The target is a GIY-YIG domain-containing protein from Candidatus Magasanikbacteria.

Target sequence: MSEKNILYILQSLSHKDKFYVGITNRENERIDEHNRGQTISTKKYRPWKVIYTEEFENKSESMKREKYLKSINGYKERLEIIEKNKTK

Starting minibinder sequence: QFSKKDKKIFEKFENILRKDGRNMSEIEMEKLIEKYLKKNIDDPKVRDKMDDLLFQIVSDIVEAQQ

Structure prediction before any mutation:
Amino acid sequence: MSEKNILYILQSLSHKDKFYVGITNRENERIDEHNRGQTISTKKYRPWKVIYTEEFENKSESMKREKYLKSINGYKERLEIIEKNKTK
Amino acid sequence: QFSKKDKKIFEKFENILRKDGRNMSEIEMEKLIEKYLKKNIDDPKVRDKMDDLLFQIVSDIVEAQQ
């Protein structure tokens, strides 16, 4: 069974201007963890919706992408992705 | 788009937060962020953009405390 290497962006449905970038190999399980309140930093902005995903060949590449989109140098692209994909 | 000046201000603060935040609560880090951004960044639109990025850094620090 091949594992996926996924970068995702969440939008808070309770705070529509709040977004979260993460990586996972188990997309559905990871999003459920956020919405069950099992991740302290995202707990107060529940519920979350996945608005964007990217798949990668290996974990190293997903980690580099995550680091870039979380950085000040990657913020322009992060906003471009969010603006294309966010709800209302 | 961030200016070179604003990037330096952000990167300096990111280093401070990653070093000192290991011993802080999430609320303490949020208060430090608010104080630092108000002191160092005049444009509220720039402060909002930096706050978006700092939320992720706080998240990393909080998760590492677990």
């Amino acid at each position: 069974m091949s594992e996926k290497n996924i970068l995702y962006i969440l939008q808070s449905l309770s705070h529509k201007d709040k977004f979260y970038v993460g990586i996972t190999n188990r997309e559905n399980e990871r999003i459920d963890e956020h919405n069950r309140g099992q991740t302290i930093s995202t707990k107060k902005y529940r519920p979350w919706k996945v608005i964007y995903t990217e798949e990668f060949e290996n974990k190293s590449e997903s980690m580099k992408r995550e680091k870039y989109l979380k950085s000040i140098n990657g913020y322009k692209e992060r906003l471009e992705i969010i603006e294309k994909n966010k709800t209302k | 788009q961030f200016s070179k000046k604003d990037k330096k201000i952000f990167e300096k603060f990111e280093n401070i937060l990653r070093k000192d935040g290991r011993n802080m609560s999430e609320i303490e880090m949020e208060k430090l962020i608010e104080k630092y951004l108000k002191k160092n960044i005049d444009d509220p639109k720039v402060r909002d953009k930096m706050d978006d990025l700092l939320f992720q850094i706080v998240s990393d620090i909080v998760e590492a405390q677990q």

All structures and binding effects described here are computed, not measured.

## Trial 1: Phe10Leu

Phe10Leu, in the binder's first helix, scores far below the starting design, which remains the template for further mutations. Leucine still rests against target Ile72, as phenylalanine does, but binder Lys7 loses its hydrogen bond to target Asn73 and binder Leu53 loses contact with target Ser71. The smaller side chain may fill the space beside Ile72 less well and unsettle its neighbors.

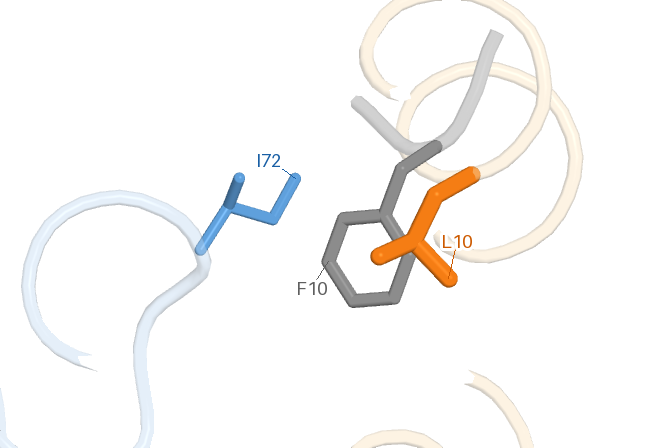
Phe10Leu beside target Ile72, with the old side chain in gray, the new one in orange and the target in blue. These views use one predicted model apiece and draw its polar contacts as dashes; the text counts only contacts that most of the models share.

## Trial 2: Gln56Ile

With Gln56Ile, in the binder's third helix, predicted binding is much weaker. Glutamine lies against target Tyr20, Val21 and Lys70 and hydrogen-bonds to the Val21 backbone. Isoleucine touches only target Lys70 and Arg78, and the bond from binder Asp52 to target Tyr75 also disappears. A branched hydrocarbon cannot pair with the polar backbone of a strand, which probably accounts for much of the loss.

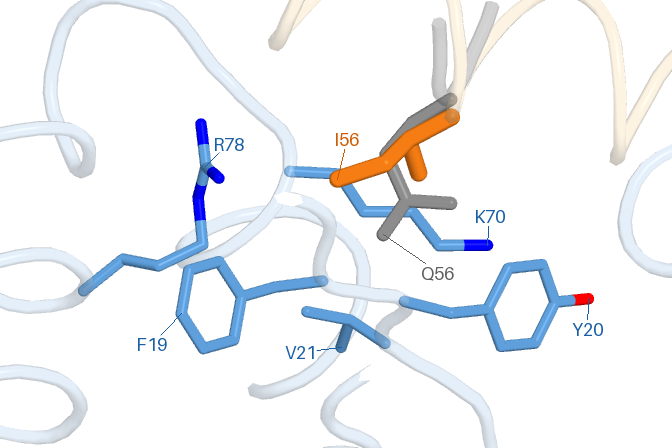
Gln56Ile with target Phe19, Tyr20, Val21, Lys70 and Arg78.

## Trial 3: Phe10Trp

Phe10Trp, in the first helix, is computed to be unfavorable. Tryptophan keeps the contact with target Ile72, and binder Gln56 even gains a hydrogen bond to the backbone of target Phe19, so the contacts do not explain the result. Since both a smaller and a larger hydrophobic residue fare worse, the site appears to suit the size and shape of phenylalanine.

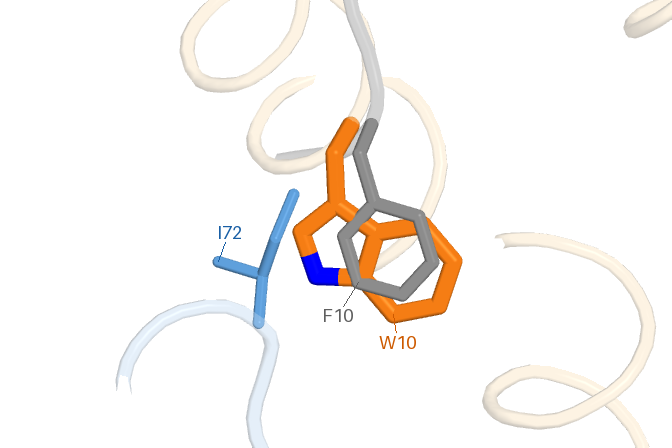
Phe10Trp next to target Ile72.

## Trial 4: Phe55Glu

Phe55Glu, in the third helix, is predicted to be harmful. The phenyl ring lies against target Lys18, Tyr20 and Tyr45, whereas glutamate makes only a salt bridge to Lys18. Also lost are the salt bridge from binder Glu30 to target Lys44 and the hydrogen bond from binder Ser59 to target Ser41. A charge pair seems a poor exchange for a ring on this aromatic surface.

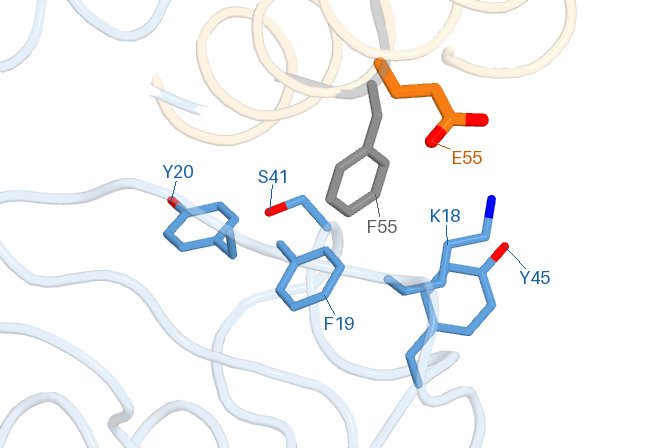
Phe55Glu among target Lys18, Phe19, Tyr20, Ser41 and Tyr45.

## Trial 5: Ser59Tyr

Ser59Tyr, a helical turn further along, scores above the template and is carried forward. Serine offers only a hydrogen bond to target Ser41. Tyrosine reaches target Tyr20, His34 and Thr42 and hydrogen-bonds to His34, plausibly filling space that serine leaves open.

The surroundings shift too, so the gain may not all be local. Binder Glu26 now touches target Ile40 and bonds to the backbone of Ile40 and Ser41. Meanwhile binder Glu30, Phe55 and Gln56 lose, respectively, the salt bridge to target Lys44 and the packing against target Tyr20 and Val21.

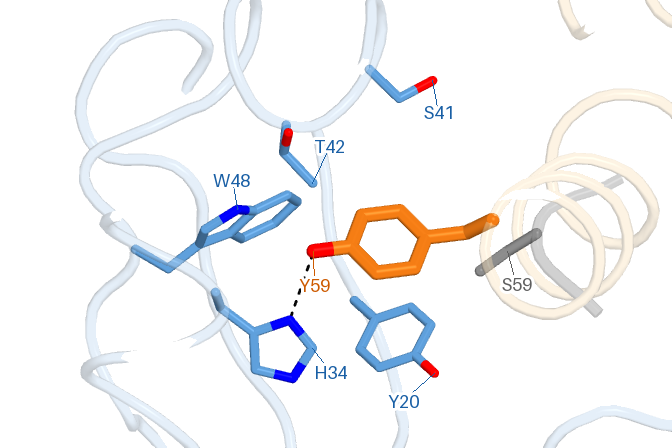
Ser59Tyr with target Tyr20, His34, Ser41, Thr42 and Trp48.

## Trial 6: Leu53Gln

On the new template, Leu53Gln in the third helix is computed to be strongly unfavorable. Leucine sits against target Ile72 and Tyr75. Glutamine keeps Tyr75, gives up Ile72, and hydrogen-bonds to target Arg78 and the backbone of Lys70 and Ser71. Binder Asp52 also loses its bond to target Tyr75. The new bonds apparently cannot repay the lost hydrophobic packing and the cost of taking an amide out of water.

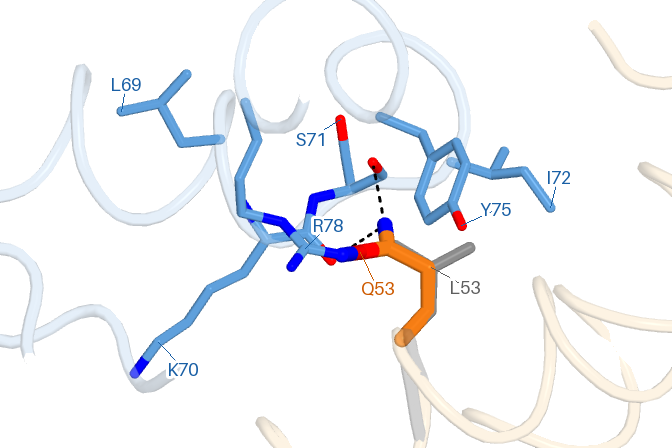
Leu53Gln amid target Leu69, Lys70, Ser71, Ile72, Tyr75 and Arg78.

## Trial 7: Ile27Val

Ile27Val, in the second helix, is predicted to be harmless but brings no gain, so the template keeps isoleucine. The original side chain leans on target Ile40, which valine, one carbon shorter, only grazes. That contact probably contributes little.

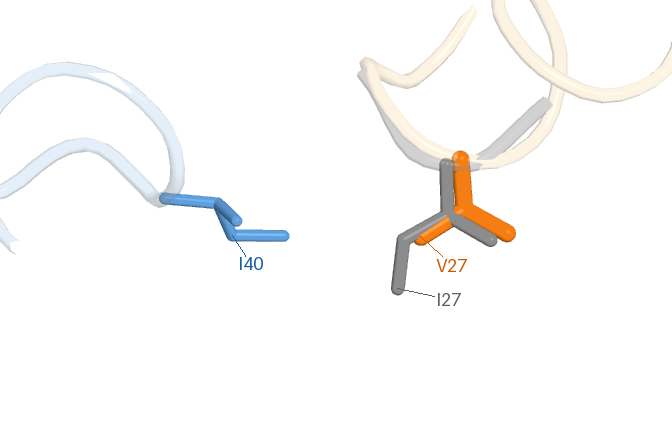
Ile27Val near target Ile40.

## Trial 8: Phe10Leu with Tyr59

Phe10Leu, now made on the template carrying Tyr59, is predicted to be very harmful. Phenylalanine rests on target Ile72, but the leucine variant cannot be placed reliably, so its contacts offer no explanation. The outcome agrees with the first trial and suggests that binder Tyr59 does not make up for losing this ring.

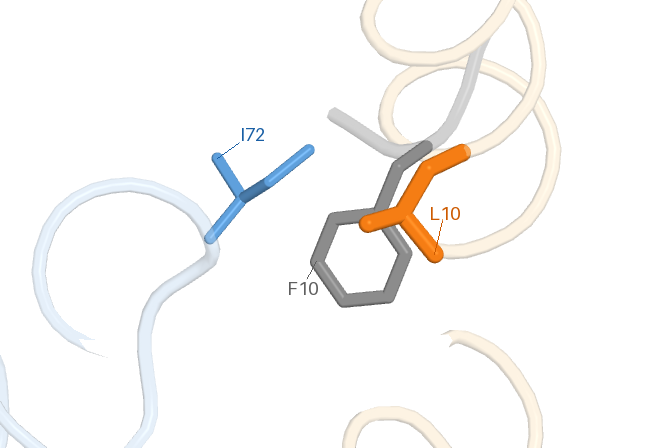
Phe10Leu shown with target Ile72.

## Trial 9: Tyr59Met

Predicted binding is weaker with Tyr59Met in the third helix. Methionine still touches target Tyr20 and Thr42, but neither packs against target His34 nor bonds to it. Binder Glu63 picks up a hydrogen bond to that histidine, while binder Asp60 loses its packing against target Tyr20. A slim, flexible chain seems to fill this site less well than a flat ring.

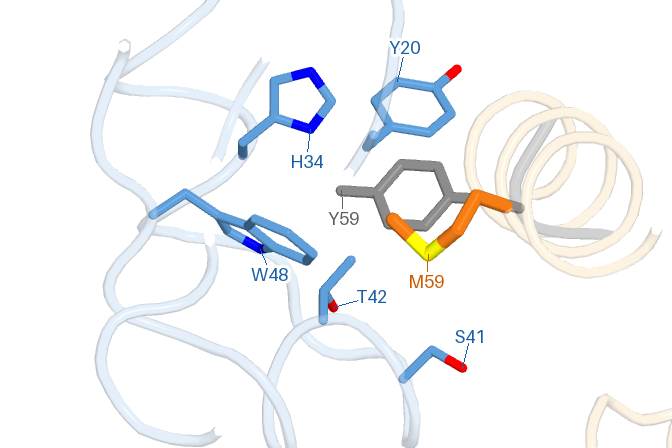
Tyr59Met among target Tyr20, His34, Ser41, Thr42 and Trp48.

## Trial 10: Gln56Asn

Gln56Asn, in the third helix, is computed to be favorable and joins Ser59Tyr in the template. Like glutamine in the preceding template, asparagine hydrogen-bonds to the backbone of target Phe19 and Val21 and lies against Tyr20 and Lys70. Its contact with target Arg78, however, becomes a hydrogen bond. The backbone of binder Asp52 also bonds to that arginine, and binder Leu53 gains contact with target Lys70.

Unlike isoleucine, asparagine preserves the amide that pairs with the target strand. Carrying it on a shorter chain may let the helix seat more snugly.

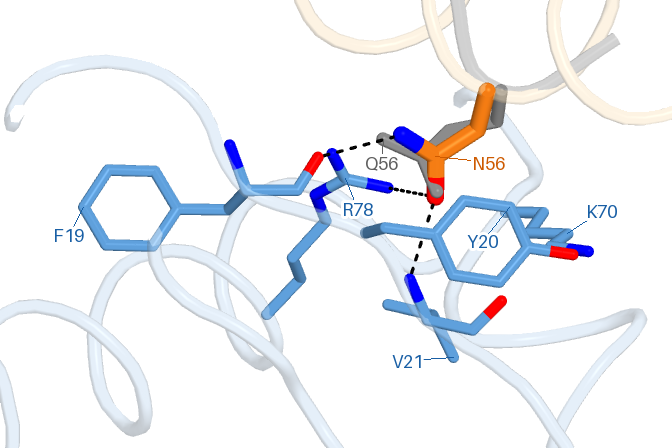
Gln56Asn alongside target Phe19, Tyr20, Val21, Lys70 and Arg78.

## Trial 11: Tyr59Trp

Tyr59Trp scores about level with the template, which retains tyrosine. Tryptophan keeps the packing against target Tyr20, His34, Thr42 and Trp48, but lacks the Ser41 contact and the hydrogen bond to His34. Binder Phe55 now touches target Ser41, while binder Glu26, Asp60 and Gln66 each lose some packing. Taken with serine and methionine, this suggests that a large aromatic face matters more here than the hydrogen bond.

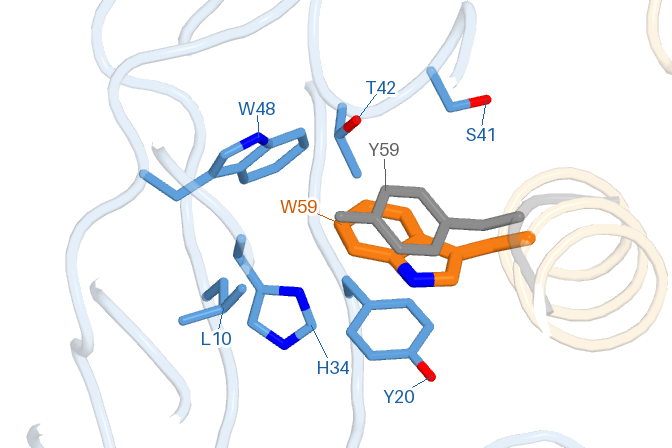
Tyr59Trp with target Leu10, Tyr20, His34, Ser41, Thr42 and Trp48.

## Trial 12: Phe2Leu

Phe2Leu, in the binder's N-terminal loop, scores below the template. Phenylalanine spans target Ile72 and Tyr75, while leucine reaches only Ile72. The backbone bond from binder Asp52 to target Arg78 is lost as well, as is the contact of binder Gln66 with target Thr39. Losing the aromatic contact with Tyr75 is a likely cause.

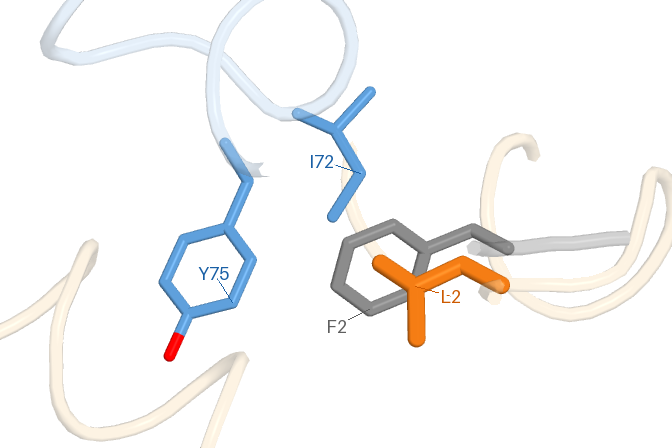
Phe2Leu beside target Ile72 and Tyr75.

## Trial 13: Val62His

Val62His, late in the third helix, is predicted to be harmful. Valine sits against target Thr39, whereas histidine hardly meets it, and no other contact changes. A compact nonpolar side chain may fit against this target loop better than a larger polar ring, though a single substitution cannot separate shape from polarity.

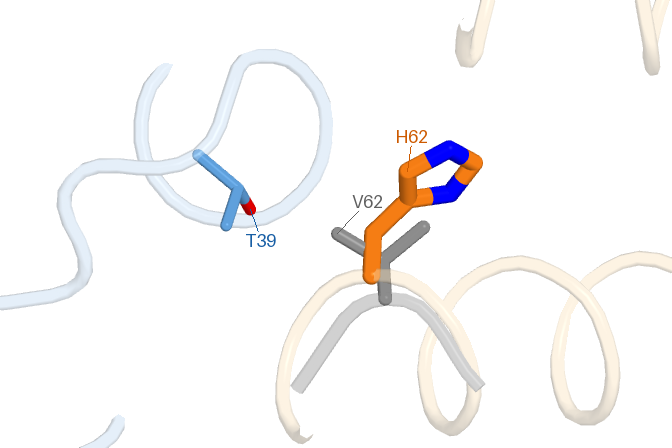
Val62His next to target Thr39.

## Trial 14: Asp60Asn

Asp60Asn, in the third helix, makes predicted binding much weaker. Asparagine keeps the packing and hydrogen bond with target Tyr20 but cannot form the salt bridge to target Lys70. Nearby, binder Asp52 and Asn56 lose their bonds to target Arg78 and Phe19, respectively, and binder Leu53 parts from Lys70.

Because the two side chains are so alike in shape, the result points to the charge. The salt bridge appears to outweigh any repulsion between the aspartate and nearby target Glu66.

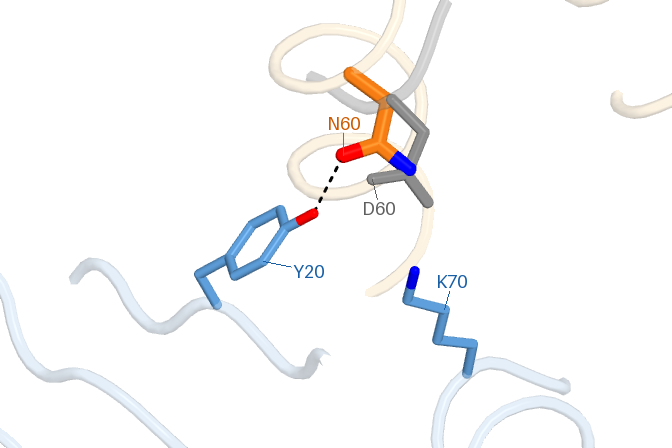
Asp60Asn with target Tyr20 and Lys70.

## Trial 15: Asp6Trp

In the first helix, Asp6Trp is computed to be unfavorable. Neither side chain makes more than glancing contact with target Ile72. Binder Met50 and Phe55 gain contacts with target Ile72 and Ser41, respectively, which leaves the decline unexplained. One possibility is the loss of a negative charge near the start of a helix, where it is often stabilizing.

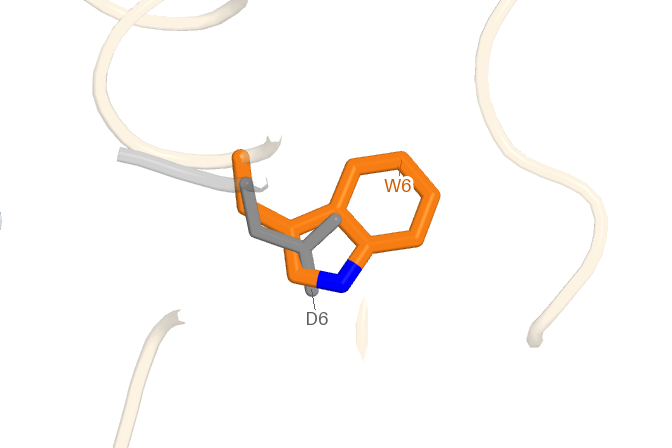
Asp6Trp, with no target residue near enough to be drawn.

## Trial 16: Phe2Met

Predicted binding is weaker with Phe2Met in the N-terminal loop. Like leucine, methionine holds on to target Ile72 but misses Tyr75, and the backbone of binder Asp52 again loses its bond to target Arg78. Binder Met50 gains contact with target Ile72, while binder Glu26 stops packing against target Ile40. The shared pattern suggests that bridging Ile72 and Tyr75 takes a ring.

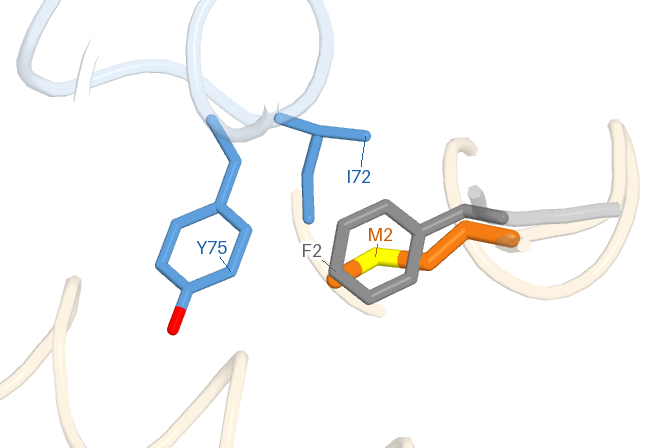
Phe2Met near target Ile72 and Tyr75.

## Trial 17: Glu11Ile

Glu11Ile, in the first helix, is computed to be roughly neutral and is not adopted. Both side chains touch target Ile72, and binder Gln1 gains a contact with target Tyr75 to no evident benefit. With a charged and a hydrophobic residue faring alike, this position looks tolerant.

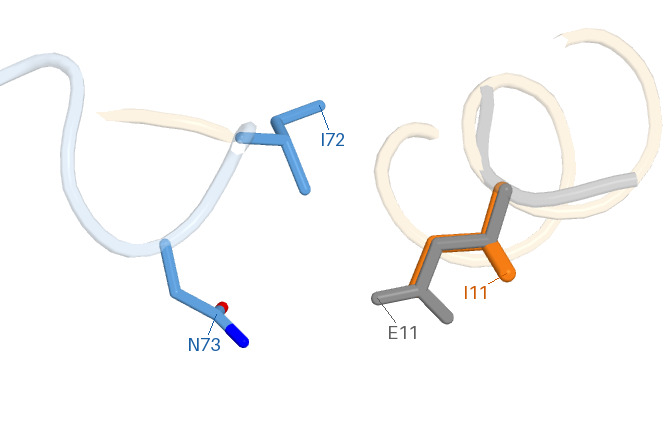
Glu11Ile beside target Ile72 and Asn73.

## The final design

The best design overall is Ser59Tyr+Gln56Asn. It scores far above the starting design, and its interface is predicted with confidence.

Final sequence: QFSKKDKKIFEKFENILRKDGRNMSEIEMEKLIEKYLKKNIDDPKVRDKMDDLLFNIVYDIVEAQQ

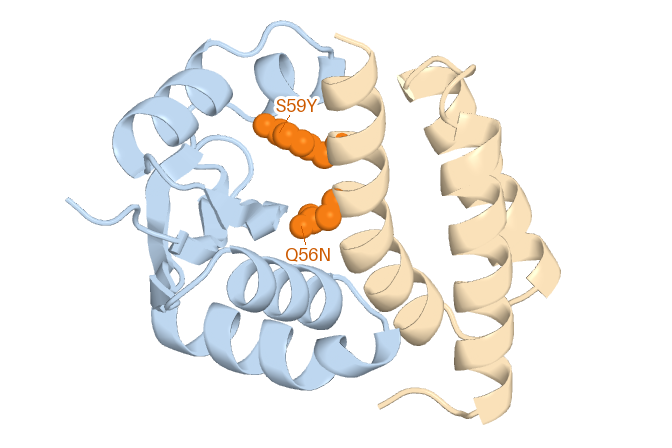
The final complex, with the target in pale blue, the binder in pale orange and the side chains from Ser59Tyr+Gln56Asn as orange spheres.

## What this target wants from a binder

The predictions favor an interface carried by the binder's third helix. Position 59 does best with a large aromatic residue, tyrosine or tryptophan, against target Tyr20, His34, Thr42 and Trp48. Position 56 calls for an amide, preferably asparagine, to bond with the backbone of target Phe19 and Val21 and with Arg78. Position 60 favors a negative charge opposite target Lys70. Binder Phe55, which in the final model meets target Tyr45 and Trp48, and binder Val62, against target Thr39, are both worth keeping.

The predictions also favor hydrophobic cover for target Ile72 and Tyr75. Binder Leu53 and Phe2 touch both, and binder Phe10 adds to the packing on Ile72. Phenylalanine outperforms every alternative tried at positions 2 and 10. Binder positions 11 and 27 appear less demanding, on the evidence of one substitution each.

The changes to avoid most are those with large predicted losses: leucine at binder position 10, glutamine at 53, isoleucine at 56 and removal of the charge at 60. The predictions also disfavor leucine or methionine at 2, tryptophan at 6 or 10, glutamate at 55, serine or methionine at 59, and histidine at 62. At positions 53 and 55, new polar bonds are not predicted to make up for the nonpolar packing they replace.